User: The target is ClpS, the ATP-dependent Clp protease adapter protein from Gammaproteobacteria, and the binder is a 93-residue minibinder.

Target sequence: MSNLELFRLSLEKEGEEQEGDLDVAVVPEKTRLAPPPMYQVLLLNDDFTPMDFVVEVLGKFFSMPEEKATQIMLMVHTQGKAVCGVYSKDVAETKAQQVNEYSRENDHPLLCKTEKAN

Starting design: SEFKRIAREMVDIVREFNDNPGLSEEEKAALIARHEELVRQFVELRKSDPELRELMPEEALRQFEEQPLELNPKTGKLHLSVAFEYAEWLLAQ

A model of the two together, with the target as the first chain:
């Protein structure tokens, strides 16, 4: 209640932003920039990582409920890989690195990769 | 426009958090809570704003809704999420 809006934010609207349009509206056509790319995070199957560890990883790093994590683990096992989620490049790379580091700390070869989703 | 004002504030919150490592934990929590409220307002505004619906297809909206702000554990800064990148992209349109 009171804790959401009582703290100081530096986000006053400073009025108009500026630096983008010094040339002023002489160009009527708008070149629409491409939207930011998304990246998918994949787990790859191997013959050594325990299935319950994969379920743990999916819950821990991708916030999956146990039922969904089990479904994705089975897809990894039966199809060789599965998408765990789609994120910005920054988040996707971080999640993949976290999974790989955690897996190695626990002596498992589980491999997590990113690739551009489109 | 109204969605650009909301998007601006969301971007500014992430930058304020990331550019000011000396913020107290209480100040950091307040920034995160404000951002979450702005995301809710943004999702609601999209329902009635046809320009925003055109710019933001259902897949992008789902990413906005599903990915709360998270700290990068290596840097202690907020991740530049899909929501952040999309907000910046909207401001450039």

How does this design sit on the target?

Reply: All structures and outcomes here are computed, and none is measured. The binder's helix 5 lies against a proline-rich target loop. Binder W89 packs along target L33 to P36 and hydrogen-bonds to the backbone of L33 and A34. Binder E85 meets target P36, binder Y86 meets target P35 and P36, and binder V82 rests on target Y87 and S88.

In the preceding binder loop, Q67 hydrogen-bonds to the backbone of target V86, E70 forms a salt bridge with target K95, H79 hydrogen-bonds to target D90, and the L80 backbone bonds to target S88 and D90. From helix 4, Q63 touches target M38 and V86. This design is the baseline until a trial improves on it.

User: Does the Q67->L variant outperform the baseline at binding?

Reply: No, it is predicted to underperform. The loop glutamine bonds to the backbone of target V86 and leans on target Y87. Leucine's side chain cannot make that bond, which may be why the variant has no reliable placement.

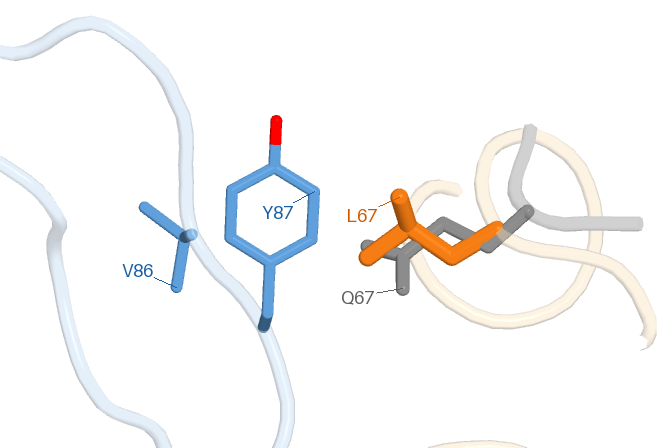
Q67->L is overlaid on the earlier pose near target V86 and Y87, with the old side chain gray, the new one orange and target residues blue. These views use one predicted model apiece and draw its polar contacts as dashes; only those that persist from model to model count as bonds in the text.

User: Evaluate Q67->A together with S81->Y.

Reply: The pair probably underperforms the baseline. Alanine also removes the bonding amide, while tyrosine adds bulk where loop residue S81 only grazes target S88 and V91. The pose is uncertain, and the two effects cannot be separated.

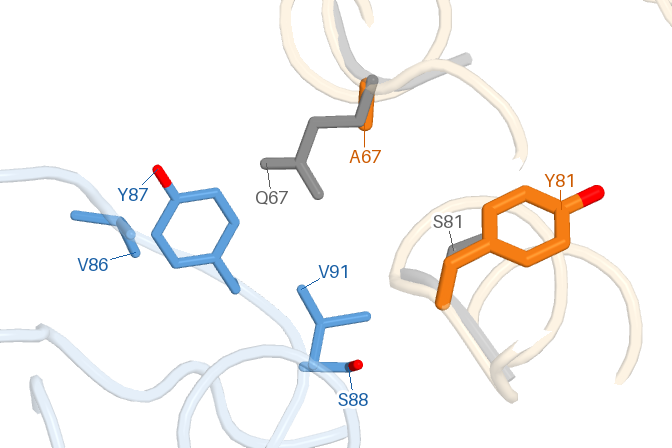
Q67->A and S81->Y are overlaid on the earlier pose beside target V86, Y87, S88 and V91.

User: Is E85->V bad news for binding?

Reply: No, it is predicted to be good news, and V85 joins the baseline. Both side chains reach from helix 5 to target P36, but valine plausibly suits that nonpolar ring better than a charged group does. Nearby, binder Y86 trades target P35 for M38, and the gain comes despite losing the binder's E70 salt bridge.

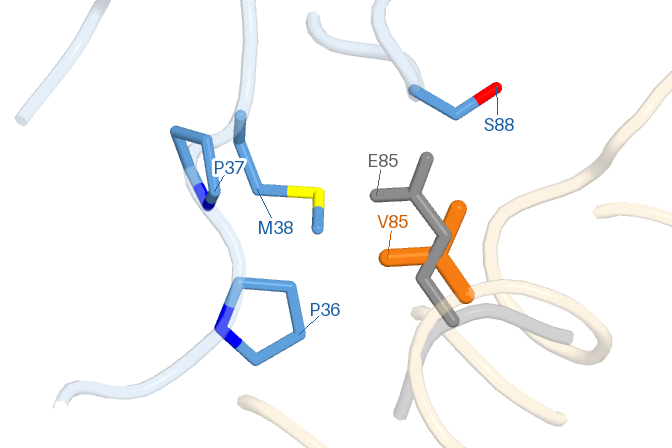
E85->V is shown with target P36, P37, M38 and S88.

User: V85->D: good idea or bad idea?

Reply: Bad idea; predicted binding drops. Aspartate still touches target P36, but the binder shifts, its V82 leaving target Y87 and its Y86 leaving target M38. As with glutamate, a carboxylate seems a poor partner for this patch.

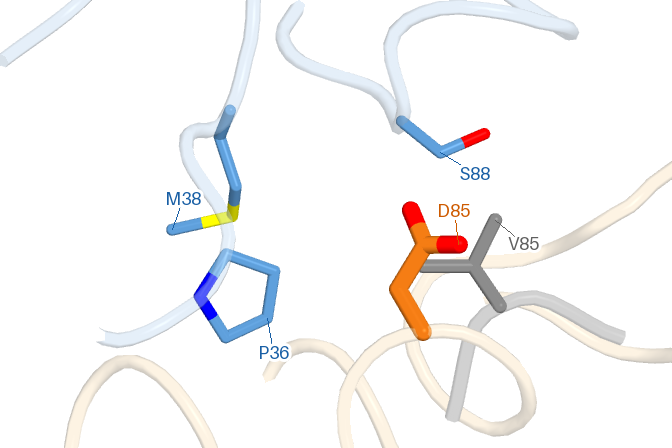
V85->D is shown with target P36, M38 and S88.

User: Does W89->R outperform the baseline?

Reply: No, it is predicted to do far worse. The helix 5 tryptophan covers target A34, P35 and P36 while bonding to the target backbone. Arginine can donate hydrogen bonds but lacks the broad ring, which may explain why no dependable pose emerges.

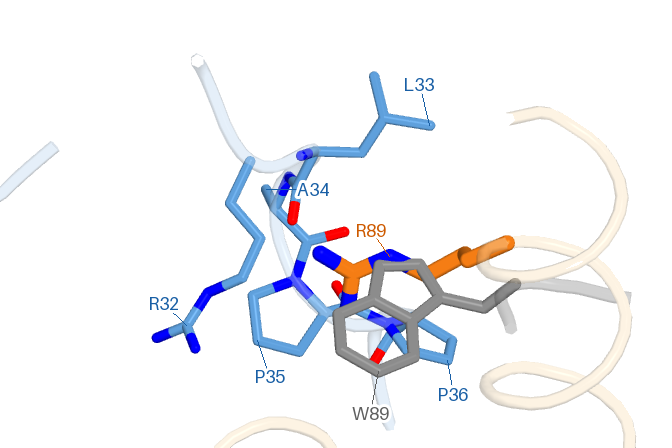
W89->R is overlaid on the earlier pose along target R32 to P36.

User: How do S81->Y and Y86->L together affect the binder?

Reply: They probably leave it far below the baseline. Leucine replaces the helix 5 ring lying on target P36 and M38, and tyrosine may crowd target S88 and V91. The variant cannot be placed with confidence, and either edit could be responsible.

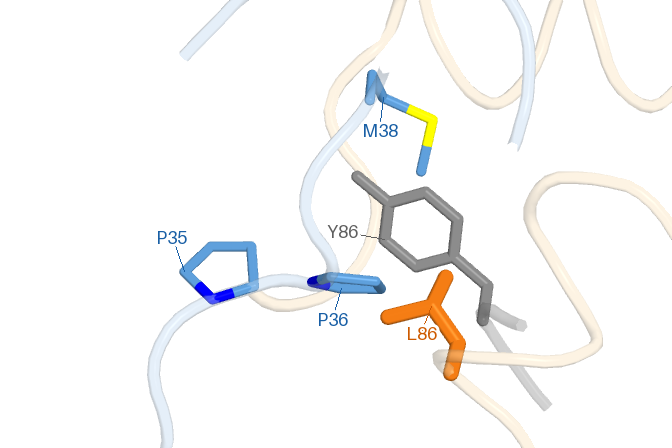
Y86->L is overlaid on the earlier pose near target P35, P36 and M38.

User: Are L80->K and V82->L bad news for binding?

Reply: No, the predicted gain is large, and both enter the baseline. Loop residue K80 stops packing against target D90 but keeps the bonds to target S88 and D90, which use its backbone. On helix 5, L82 meets target M38, Y87 and S88 as valine does, perhaps filling the space better. Binder E70 regains target K95, while binder K74 loses a salt bridge to target E101. Neither edit can be credited alone.

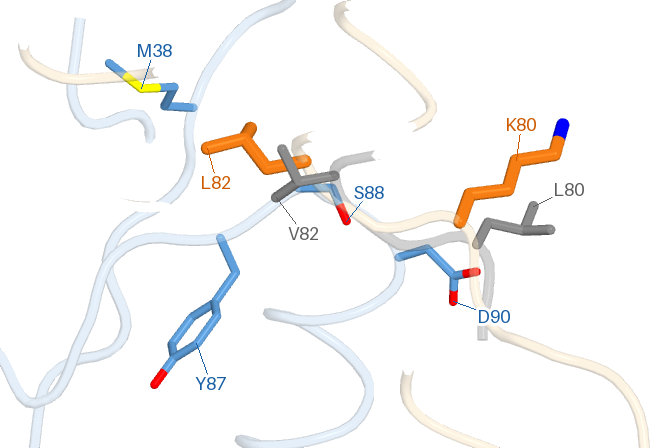
L80->K and V82->L are shown with target M38, Y87, S88 and D90.

User: K4->R with Q93->H: good idea or bad?

Reply: Bad idea; computed binding falls sharply. Binder position 4, on helix 1, has no lasting target contact either way. At the binder's tail, Q93 only brushes target L33, whereas histidine packs against target R32 and L33 and bonds to the L33 backbone. These added contacts do not explain the loss.

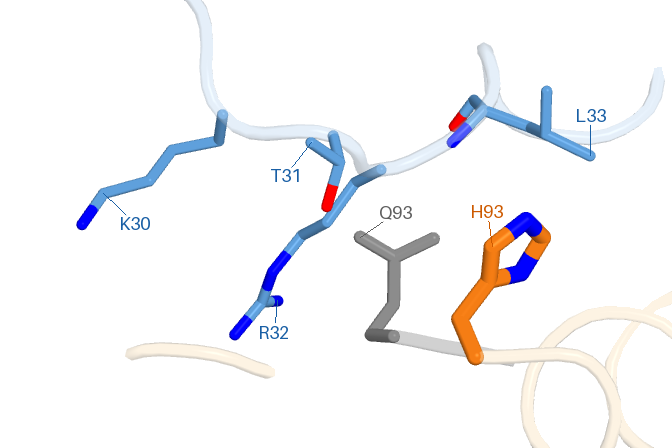
Q93->H is shown with target K30 to L33.

User: Does W89->M bind better than the baseline?

Reply: No, it is expected to bind far worse. Methionine touches target L33 and P36 but gives up A34, P35 and tryptophan's hydrogen bonds. The binder shifts, and new contacts elsewhere do not compensate. Taken with arginine, this suggests the site needs both a flat ring and a hydrogen-bond donor.

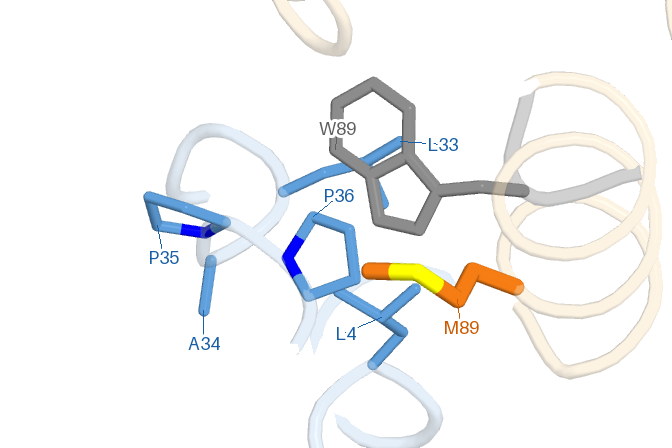
W89->M is shown with target L4 and L33 to P36.

User: Evaluate S81->D against the baseline.

Reply: It probably matches the baseline, so S81 stays. Although the pose moves, aspartate skims target S88 and V91 just as serine does, apparently contributing little.

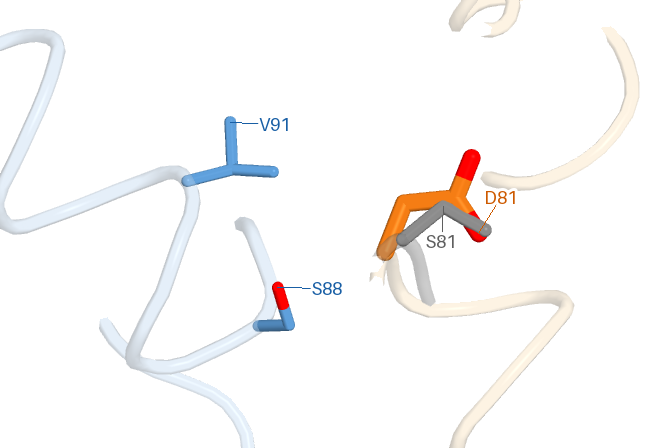
S81->D is shown near target S88 and V91, with the old binder overlaid on the new pose.

User: Is H79->L bad news?

Reply: No, predicted binding improves, and L79 is carried forward. This loop position gives up its hydrogen bond to target D90, but now packs against target V91 as well as D90 and T94. Nonpolar cover on this helix seems worth more than the bond. Binder P73 also reaches target Q98, and binder K74 recovers its salt bridge to target E101.

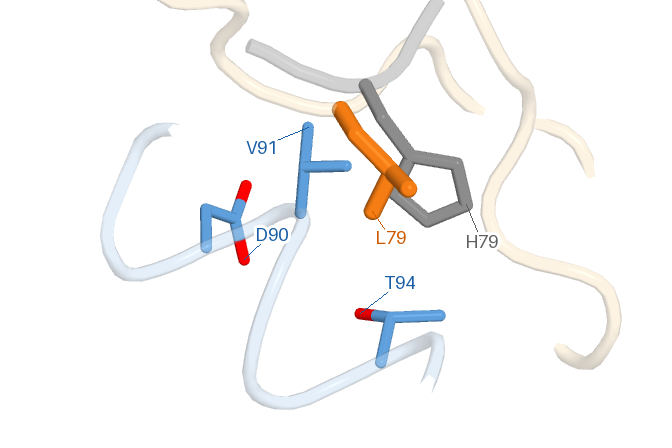
H79->L is shown with target D90, V91 and T94.

User: E54->Q: good or bad for binding?

Reply: Neither, really; modelled binding holds steady and the baseline stays. The pose shifts, but this helix 3 position has no stable target contact with or without its charge.

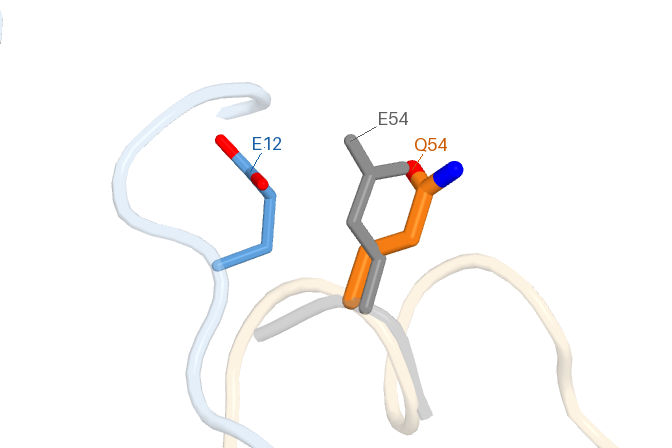
E54->Q is shown with target E12, with the old binder overlaid on the new pose.

User: Does E59->K with Y86->H outperform the baseline?

Reply: No, they are predicted to perform alike, and neither edit is kept. Position 59 on binder helix 4 stays off the interface. H86 still packs against target P36, but loses tyrosine's contact with P35 and its bond to the P36 backbone, while binder V85 picks up target S88. A smaller aromatic ring may be enough here.

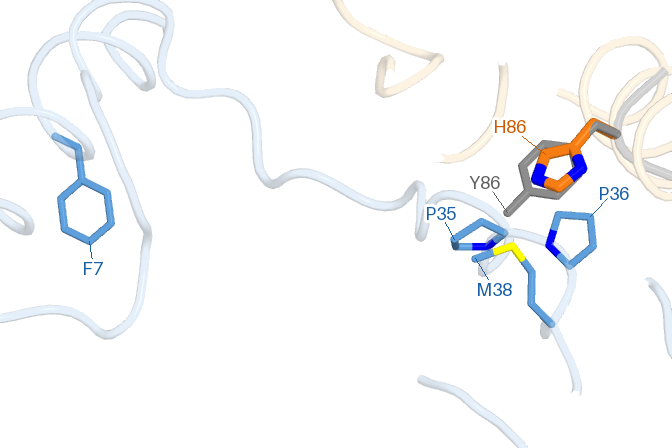
Y86->H is shown with target F7, P35, P36 and M38.

User: How does a trial of E54->Q plus F64->V compare?

Reply: It probably matches the baseline, which stands. Neither position, on helices 3 and 4, holds the target before or after. Binder L55 gains target R32 and binder Y86 loses its bond to target P36, changes that may offset each other.

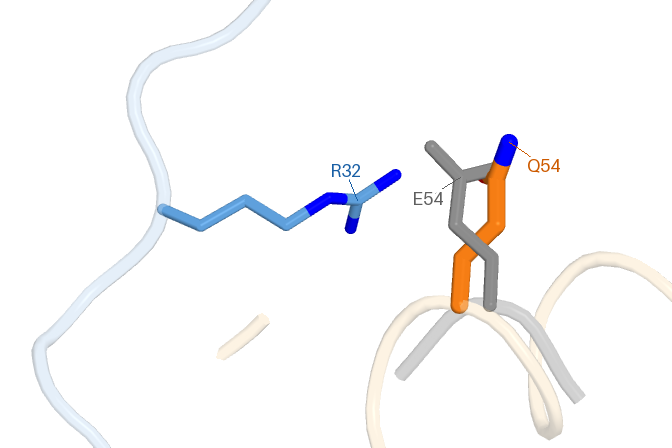
E54->Q is shown with target R32, with the old binder overlaid on the new pose.

User: Is L79->E bad news for binding?

Reply: Yes, it is predicted to weaken binding. Glutamate keeps touching target V91 and T94 and even hydrogen-bonds to T94, but it puts a negative charge beside target D90. Binder K80 loses its backbone bond and packing with D90, so repulsion is a likely cause.

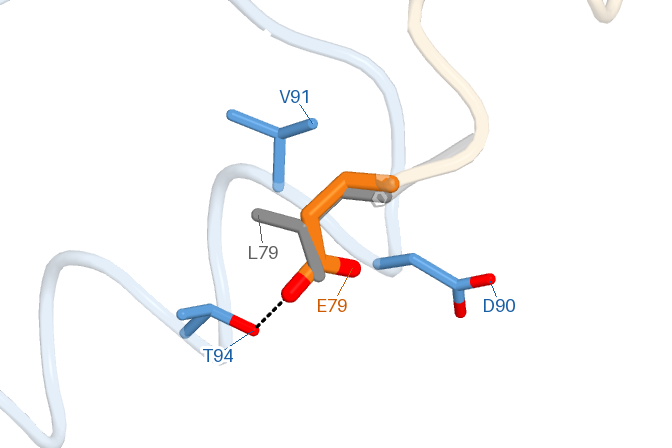
L79->E is shown with target D90, V91 and T94.

User: E59->A: good idea or bad idea?

Reply: Neither; expected binding is about the same, and E59 remains. Neither side chain engages the target from helix 4, so trimming it plausibly costs little.

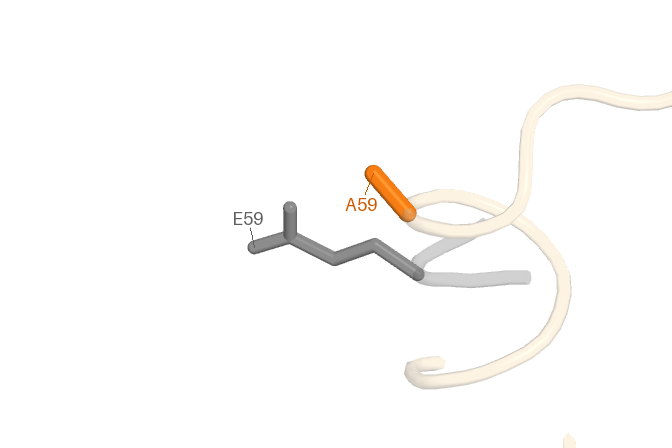
E59->A is shown with the old binder overlaid on the new pose and no target residue close enough to draw.

User: Does L82->Q outperform the baseline?

Reply: No, it underperforms in the predictions. Glutamine reaches the same target residues, M38 and S88, but a polar amide probably suits methionine less well than leucine does. Binder Y86 also loses its bond to the backbone of target P36.

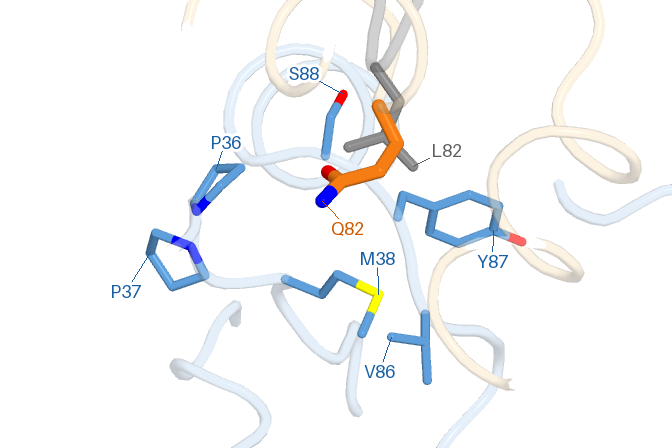
L82->Q is shown with target P36 to M38 and V86 to S88.

User: Evaluate R62->Q.

Reply: It probably matches the baseline and is not adopted. This helix 4 position makes no persistent target contact as either residue, so its charge appears dispensable.

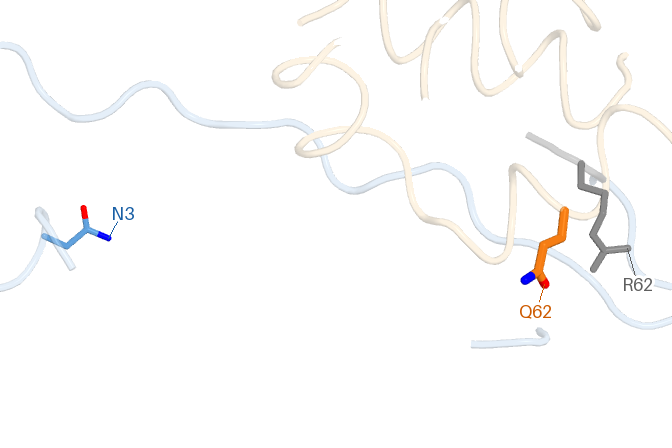
R62->Q is shown with target N3.

User: Are Q67->M and P73->L bad news together?

Reply: Yes, the predicted loss is large. Methionine keeps the packing on target Y87 but loses the bond to the V86 backbone, and L73 lacks proline's contact with target Q98. The pose shifts too. This fits the other Q67 replacements, though removing proline may also loosen the binder loop.

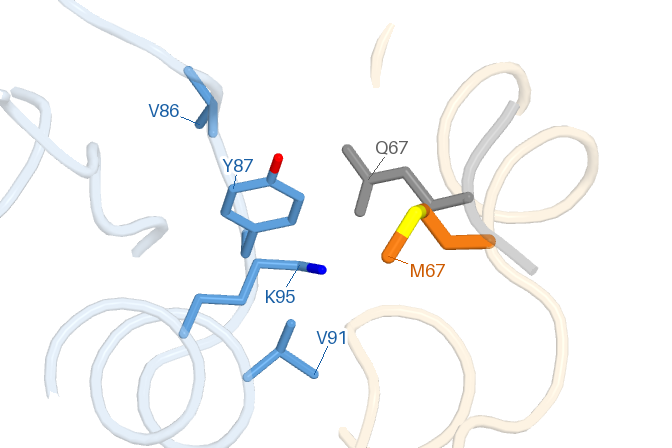
Q67->M is shown with target V86, Y87, V91 and K95.

User: Which design is best overall?

Reply: The one carrying H79->L, L80->K, V82->L and E85->V. It is predicted to bind far better than the start, with a confidently modelled interface.

Final design: SEFKRIAREMVDIVREFNDNPGLSEEEKAALIARHEELVRQFVELRKSDPELRELMPEEALRQFEEQPLELNPKTGKLLKSLAFVYAEWLLAQ

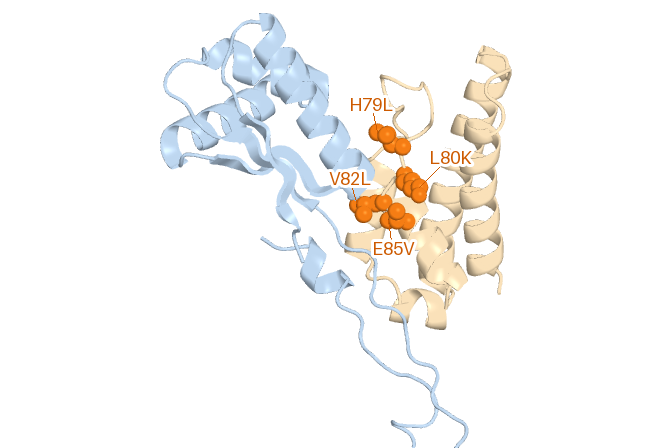
The final complex shows the target in pale blue and the binder in pale orange, with side chains that differ from the start as orange spheres.

User: What does this target want from a binder?

Reply: The predictions favor nonpolar packing anchored by hydrogen bonds involving backbone atoms. On the binder, that means tryptophan at 89 along target L33 to P36, glutamine at 67 for the backbone of target V86, and a backbone at 80 placed to bond with target S88 and D90.

Around these anchors they favor leucine at 79 on target V91 and T94, leucine at 82 on target M38, and valine at 85 on target P36. An aromatic ring at 86 seems useful, though that evidence comes only from paired edits. Binder E70 and K74 pair with target K95 and E101, but each bridge disappears in a trial that still improves.

The predictions disfavor replacing W89 or Q67, acids at 79 or 85, and a polar amide at 82, as well as the unexplained pairing of K4->R with Q93->H. The edits tried at binder positions 54, 59, 62 and 64, which lack steady target contacts, offer no predicted gain.